Interviewer: The target is a RelE/StbE family addiction module toxin from Rhizobium: MKLLWSAKAASDRKRAIQFIADKNVGAAIGQLDEIERQTDFLIDQPEIGRPGRIDGTRELVISRTSLIVIYRVRQKLKQVEILRLVHGAQKWPPKS

The starting design is a 63-residue minibinder: MHPSPASLLAHRVLGLAKAKKGEFKAANEIIDHMLDIGEKQGELKPLVDEDVKEIRAEIKKNQ

The two are predicted to dock like this:
């Protein structure tokens, strides 16, 4: 399967990583490495995340971080699309 | 290895940190590597150019 980061998810990742880097650069690099390593598992095992709070989505908790990847599996397109990256303390889904 | 948007983000984080500490040689070396990424992967070039501009501004601020 292909792994794709939506524009919104890429922005979420940049913002989250910069927030951490403002406090601890080494921690920011380490968490970015964890995000990359663990989301790569979705290429071959797209079902490892839990069913998401929004219908049609799944959630992958990124171990050793407080971050959660929100994604969907587009089986017919052979794609895993990362939709958002949120902090575990962040309210999800946002109020409509 | 083949650079990615995440790898570019790591370079941005490190480049800004070096610039803030006054380690200008190290910051410029990171910039050079980022520019090489943009030349090898043209789809990343707009992101590279934006991030390099920010690191250069940080260097100037701390000179």
């Amino acid at each position: 399967m292909k792994l794709l980061w939506s524009a919104k998810a890429a922005s979420d990742r940049k913002r989250a990583i910069q927030f951490i880097a403002d406090k601890n650069v080494g921690a920011a690099i380490g968490q970015l490495d964890e995000i990359e390593r663990q989301t790569d598992f979705l290429i071959d095992q797209p079902e490892i995340g839990r069913p998401g709070r929004i219908d049609g989505t799944r959630e992958l908790v990124i171990s050793r971080t407080s971050l959660i990847v929100i994604y969907r599996v587009r089986q017919k397109l052979k794609q895993v699309e990362i939709l958002r990256l949120v902090h575990g303390a962040q309210k999800w889904p946002p109020k409509s | 290895m083949h650079p990615s948007p995440a790898s570019l983000l790591a370079h941005r984080v490190l480049g800004l940190a070096k610039a803030k500490k006054g380690e200008f040689k190290a910051a410029n070396e990171i910039i050079d590597h980022m520019l090489d990424i943009g030349e090898k992967q043209g789809e990343l070039k707009p992101l590279v150019d934006e991030d390099v501009k920010e690191i250069r501004a940080e260097i100037k601020k701390n000179q």

How does it sit on the target?

Designer: It has no reliably predicted position, and it is our first baseline. All structures and outcomes here are computed, not measured in an assay.

Interviewer: Does changing the binder's alanine 6 to glycine, leucine 14 to phenylalanine and lysine 20 to histidine make a better binder?

Designer: No, a poorer one is predicted. All three lie in helix 1, but neither design settles into place, so there are no contacts to compare.

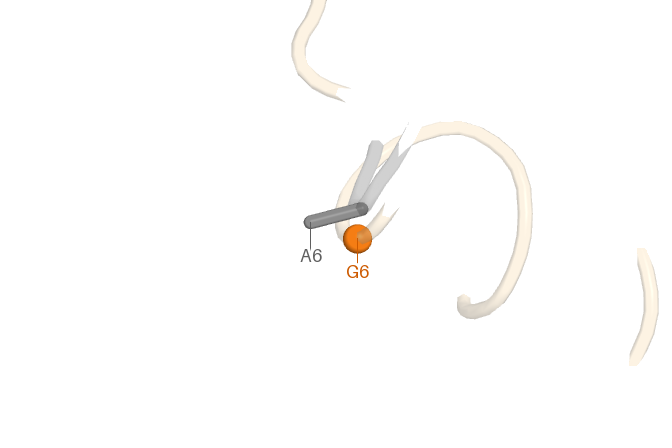
Alanine 6 to glycine, old binder overlaid on the new pose, with the old side chain gray, the new orange, and no target residue (otherwise blue) near enough to draw. In every panel, a dashed line is a polar contact in that particular model; the description keeps to bonds found in a majority of the models.

Interviewer: Would alanine 10 to lysine, valine 13 to alanine and alanine 17 to arginine change binding?

Designer: Yes, it is predicted to weaken. Helix 1 gains two positive charges and loses some hydrophobic bulk, but its placement remains uncertain.

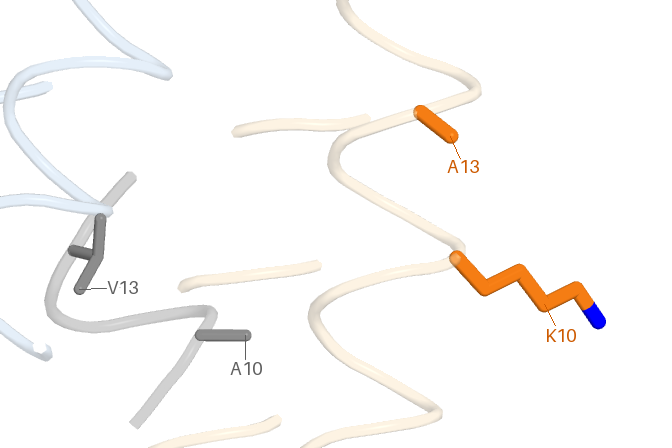
Valine 13 to alanine and alanine 10 to lysine, overlaid on the new pose, with no target residue nearby.

Interviewer: Is valine 13 to tyrosine alone likely to strengthen binding?

Designer: No, the prediction is weaker binding. A large aromatic ring replaces a small branched side chain, with no dependable contacts to explain the loss.

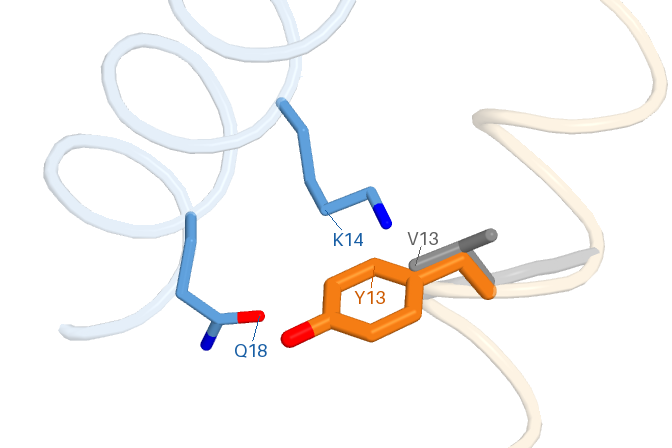
Valine 13 to tyrosine, overlaid on the new pose, with target Lys14 and Gln18.

Interviewer: How do valine 13 to methionine, leucine 14 to isoleucine and aspartate 51 to tryptophan affect the favorability of binding?

Designer: It is computed to go down. Two helix 1 side chains change shape and helix 3 loses a negative charge, without producing a defined interface.

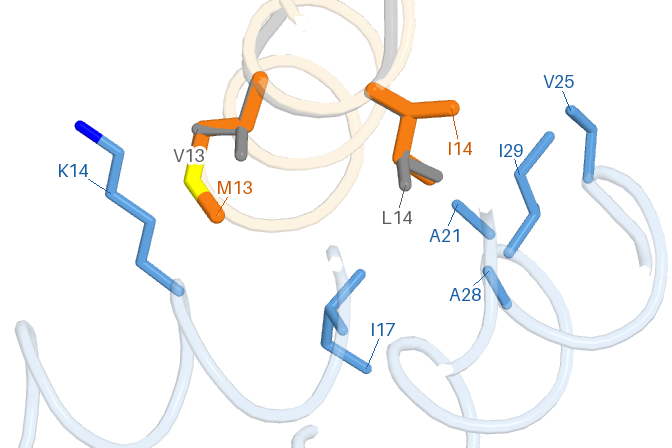
Valine 13 to methionine and leucine 14 to isoleucine, overlaid on the new pose, with target Ile17, Ala21, Val25 and Ile29.

Interviewer: Is the target held more firmly with alanine 6 to histidine, leucine 14 to phenylalanine and leucine 16 to asparagine?

Designer: No, less firmly, as modelled. Asparagine suits a helix less than leucine does, but the pose is unresolved and I cannot single out one replacement.

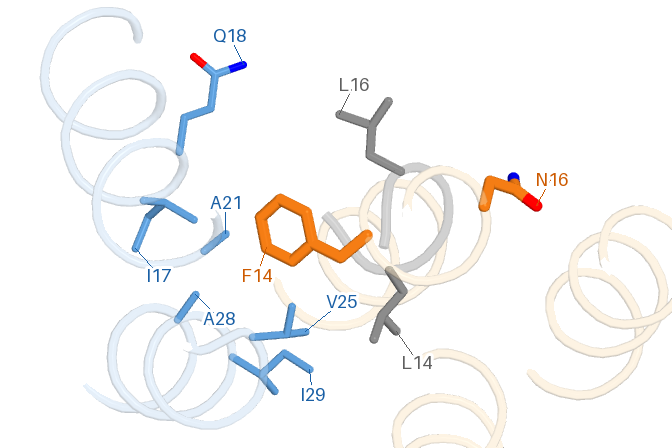
Leucine 14 to phenylalanine and leucine 16 to asparagine, with target Ile17, Gln18, Ala21 and Ile29.

Interviewer: Up, down or flat for leucine 9 to alanine, alanine 10 to methionine and lysine 20 to asparagine?

Designer: Down, in predicted binding. Helix 1 shifts bulk from position 9 to 10 and loses a charge, still without a trustworthy placement.

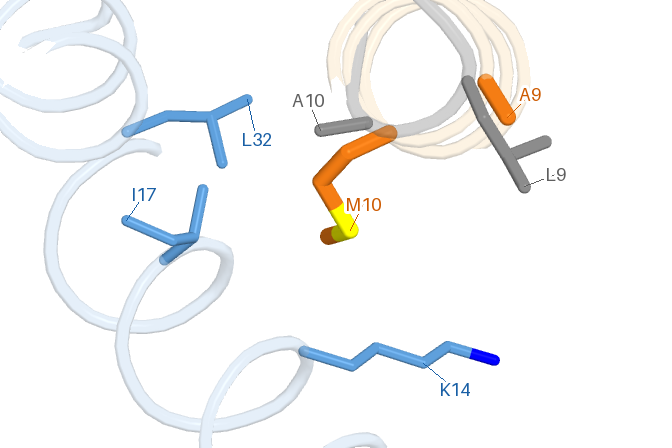
Alanine 10 to methionine and leucine 9 to alanine, overlaid on the new pose, with target Lys14, Ile17 and Leu32.

Interviewer: Does alanine 10 to serine make a better binder?

Designer: No, it is predicted to be poorer. Serine may make helix 1 less stable, though no reliable contacts explain the result. The starting design remains the baseline.

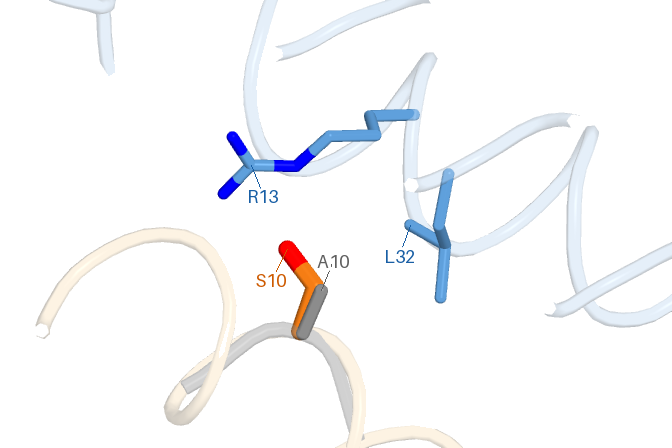
Alanine 10 to serine, overlaid on the new pose, with target Arg13 and Leu32.

Interviewer: Would glycine 15 to alanine bind any differently?

Designer: Yes, far more strongly in the prediction, and it becomes the baseline. The binder now takes a definite position, with helix 1 against the target's helices. Yet its Ala15 makes no consistent target contact. Glycine is flexible and alanine favors helices, so I infer that the replacement steadies helix 1, whose other residues do the binding.

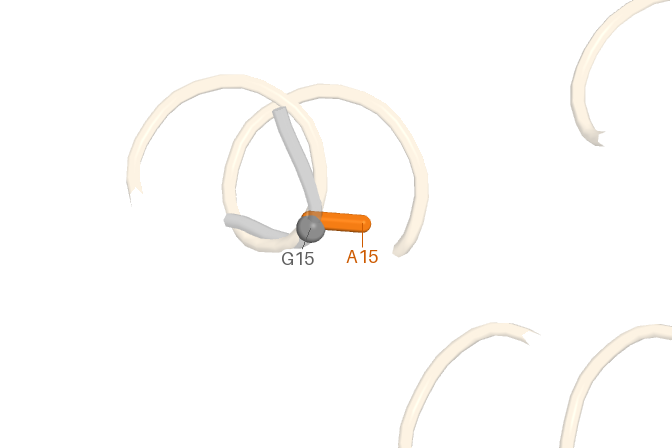
Glycine 15 to alanine, with no target residue near enough to draw.

Interviewer: Are alanine 6 to serine, arginine 12 to glutamine and arginine 56 to glutamate likely to strengthen binding?

Designer: No, they are expected to weaken it greatly. Binder Ala6 rests against target Glu36, whereas serine only grazes target Arg13, Leu32 and Glu36. Glutamine keeps the arginine's hydrogen bond to target Gln18 and removes a like charge beside target Lys14, but loses the packing there. Binder Val13 also comes off target Ala21, while position 56 has no lasting contact either way. Lost packing plausibly explains the drop.

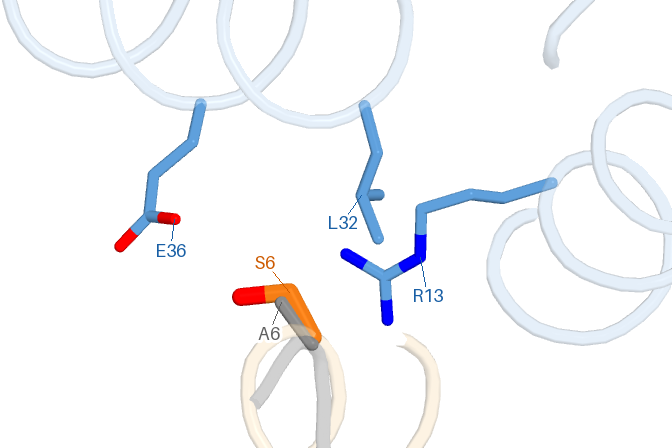
Alanine 6 to serine, with target Arg13, Leu32 and Glu36.

Interviewer: What does leucine 8 to isoleucine do to the favorability of binding?

Designer: It is computed to fall. Neither side chain steadily meets the target, so contacts give no explanation. Isoleucine branches close to the backbone, which may suit helix 1 less well.

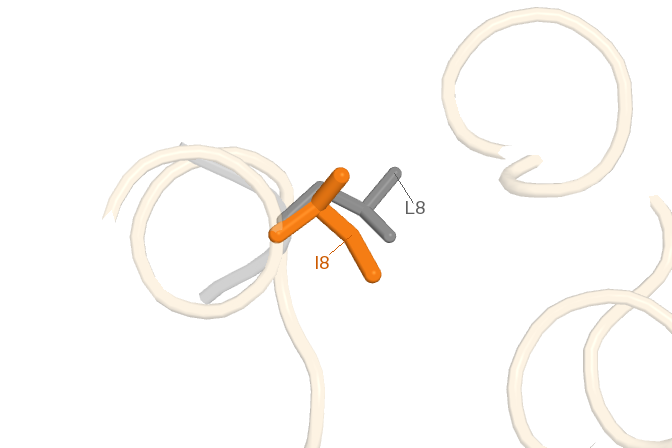
Leucine 8 to isoleucine, with no target residue near enough to draw.

Interviewer: Do leucine 9 to glutamine, alanine 10 to tyrosine and arginine 12 to phenylalanine hold the target more firmly?

Designer: No, far less firmly by prediction, and the pose becomes uncertain. In the baseline, Leu9 nestles among target Arg13, Lys14, Ile17 and Leu32, where polar glutamine probably fits poorly. Binder Ala10 only brushes target Ile29 and Leu32, but tyrosine is much larger, and phenylalanine cannot supply the arginine's hydrogen bond to target Gln18. Any of these could contribute.

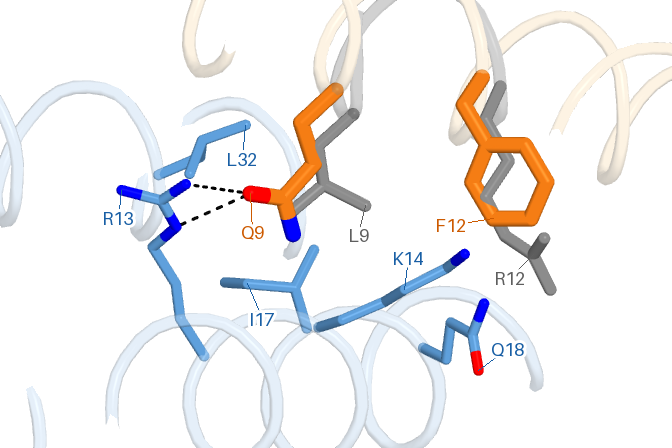
Leucine 9 to glutamine and arginine 12 to phenylalanine, with target Arg13, Lys14, Ile17, Gln18 and Leu32.

Interviewer: Up, down or flat for serine 4 to threonine, alanine 10 to lysine and aspartate 51 to glutamate?

Designer: Up, as predicted binding goes, and all three enter the baseline. Where alanine hardly reached, binder Lys10 lies against target Ile29 and forms a salt bridge with target Asp33. In helix 3, Glu51 keeps the aspartate's salt bridge to target Lys14, and binder Glu54 gains one too. Loop position 4 has no steady contact before or after. The lysine is a plausible contributor, though not isolated. It also appeared in an earlier losing variant, with different partners and without binder Ala15, so context may matter.

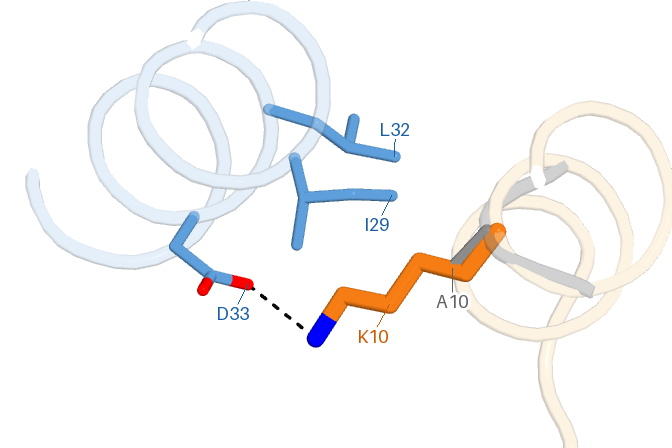
Alanine 10 to lysine, with target Ile29, Leu32 and Asp33.

Interviewer: Is the variant with proline 3 to tyrosine, proline 46 to alanine and glutamate 54 to aspartate a better binder?

Designer: Yes, it is predicted to be better, and it becomes the baseline. The contacts do not explain this. The shorter binder Asp54 gives up the salt bridge and only skims target Lys14, while loop position 3 and helix 3 position 46 stay off the interface. Removing a proline might help helix 3 form.

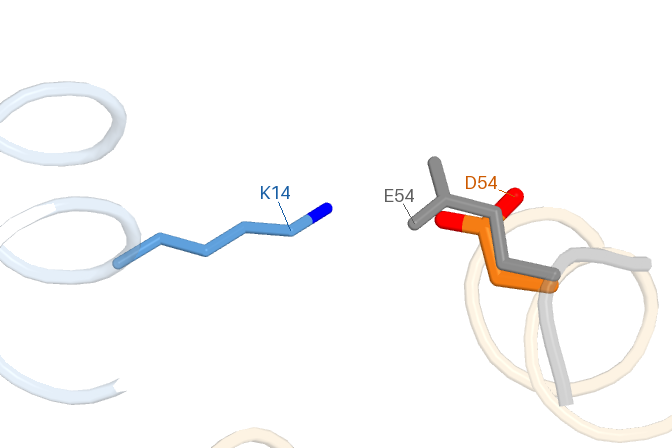
Glutamate 54 to aspartate, with target Lys14.

Interviewer: Would lysine 10 to glutamate, arginine 12 to isoleucine and glutamate 50 to aspartate change binding?

Designer: Yes, modelled binding is much weaker, with no dependable pose. Glutamate would put a negative charge where the lysine pairs with target Asp33, and isoleucine cannot keep the hydrogen bond to target Gln18. Those seem likelier causes than shortening binder Glu50, which scarcely meets target Lys14.

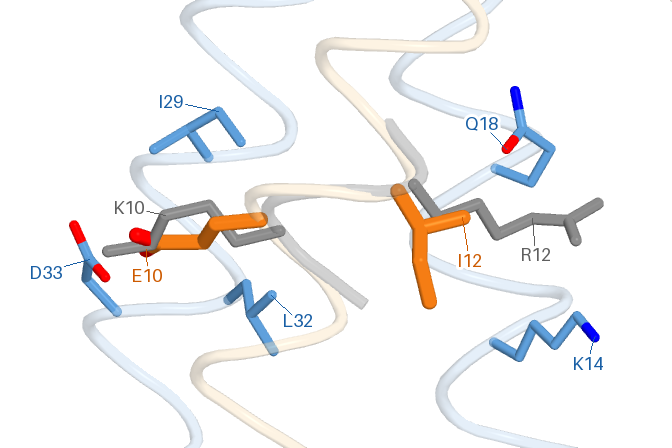
Lysine 10 to glutamate and arginine 12 to isoleucine, overlaid on the earlier pose, with target Lys14, Gln18, Ile29 and Asp33.

Interviewer: Are arginine 12 to valine, lysine 20 to arginine and glutamate 51 to lysine likely to strengthen binding?

Designer: No, a large loss is predicted, and the placement becomes unreliable. Arginine could in principle keep position 20's salt bridge to target Asp22. But binder Lys51 would repel target Lys14, the glutamate's partner, and valine lacks the reach and hydrogen bonding of binder Arg12. Either may be costly.

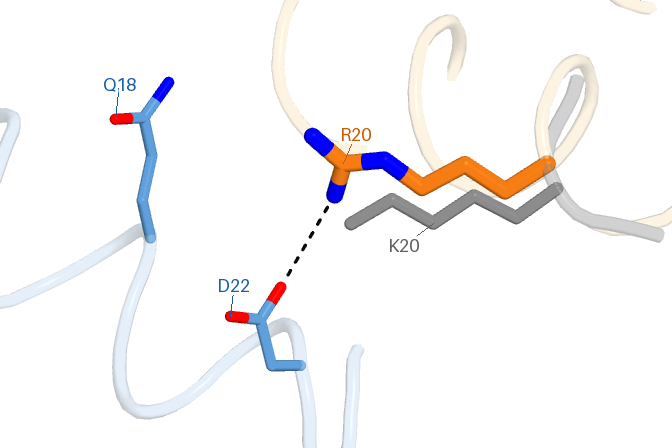
Lysine 20 to arginine, with target Gln18 and Asp22.

Interviewer: How does alanine 6 to arginine affect the favorability of binding?

Designer: It is computed to drop sharply. Alanine sits against target Glu36, while arginine presses on target Leu32 and Glu36 and forms salt bridges with target Asp33 and Glu36. Those added contacts do not explain a loss. Perhaps the long side chain crowds the interface or competes with binder Lys10.

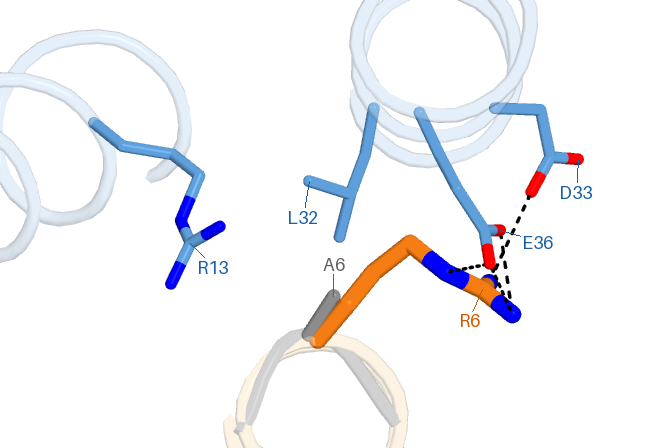
Alanine 6 to arginine, with target Arg13, Leu32, Asp33 and Glu36.

Interviewer: Is the target bound more firmly with lysine 10 to isoleucine, arginine 12 to tyrosine and leucine 16 to glutamine?

Designer: No, much less firmly in the prediction, and the binder has no settled position. Isoleucine might still cover target Ile29 but cannot pair with target Asp33, and tyrosine may not reproduce the arginine's contacts with target Lys14 and Gln18. Binder Leu16 has only glancing contact with target Gln18. The three effects cannot be separated.

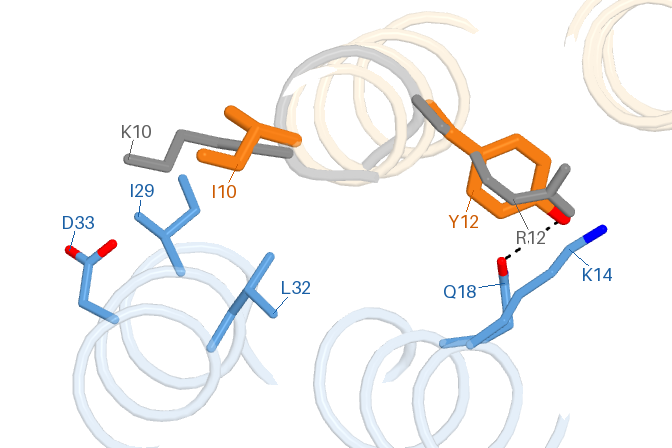
Arginine 12 to tyrosine and lysine 10 to isoleucine, with target Lys14, Gln18, Ile29 and Asp33.

Interviewer: Which design is best overall?

Designer: The one carrying Tyr3, Thr4, Lys10, Ala15, Ala46, Glu51 and Asp54, which has a confidently modelled interface and is predicted to bind far better than the start: MHYTPASLLKHRVLALAKAKKGEFKAANEIIDHMLDIGEKQGELKALVDEEVKDIRAEIKKNQ

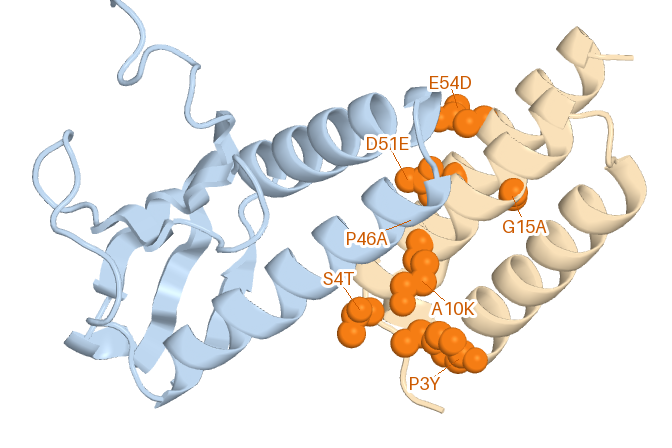
The final complex, target pale blue and binder pale orange, with side chains that differ from the start as orange spheres.

Interviewer: What does this target want from a binder?

Designer: The predictions favor a helix with a hydrophobic center. Binder Leu9 meets target Ile17 and Leu32 and their basic neighbors, binder Val13 meets target Ala21 and Ile29, and binder Leu14 also covers that Ile29. A small alanine at binder position 6 fits against target Glu36.

Around that center, they favor complementary charges: binder Lys10 for target Asp33, binder Lys20 for target Asp22, and binder Glu51 for target Lys14. Binder Arg12, which hydrogen bonds to target Gln18, seems worth keeping despite the like charge nearby. Every variant replacing it fares far worse, though none changes it alone.

Away from the contacts, they favor helix-friendly residues in the binder: alanine over glycine at 15 and leucine over isoleucine at 8. They argue against arginine at 6, even with its extra salt bridges, and, more tentatively, against a polar residue at 9 or reversed charges at 10 and 51.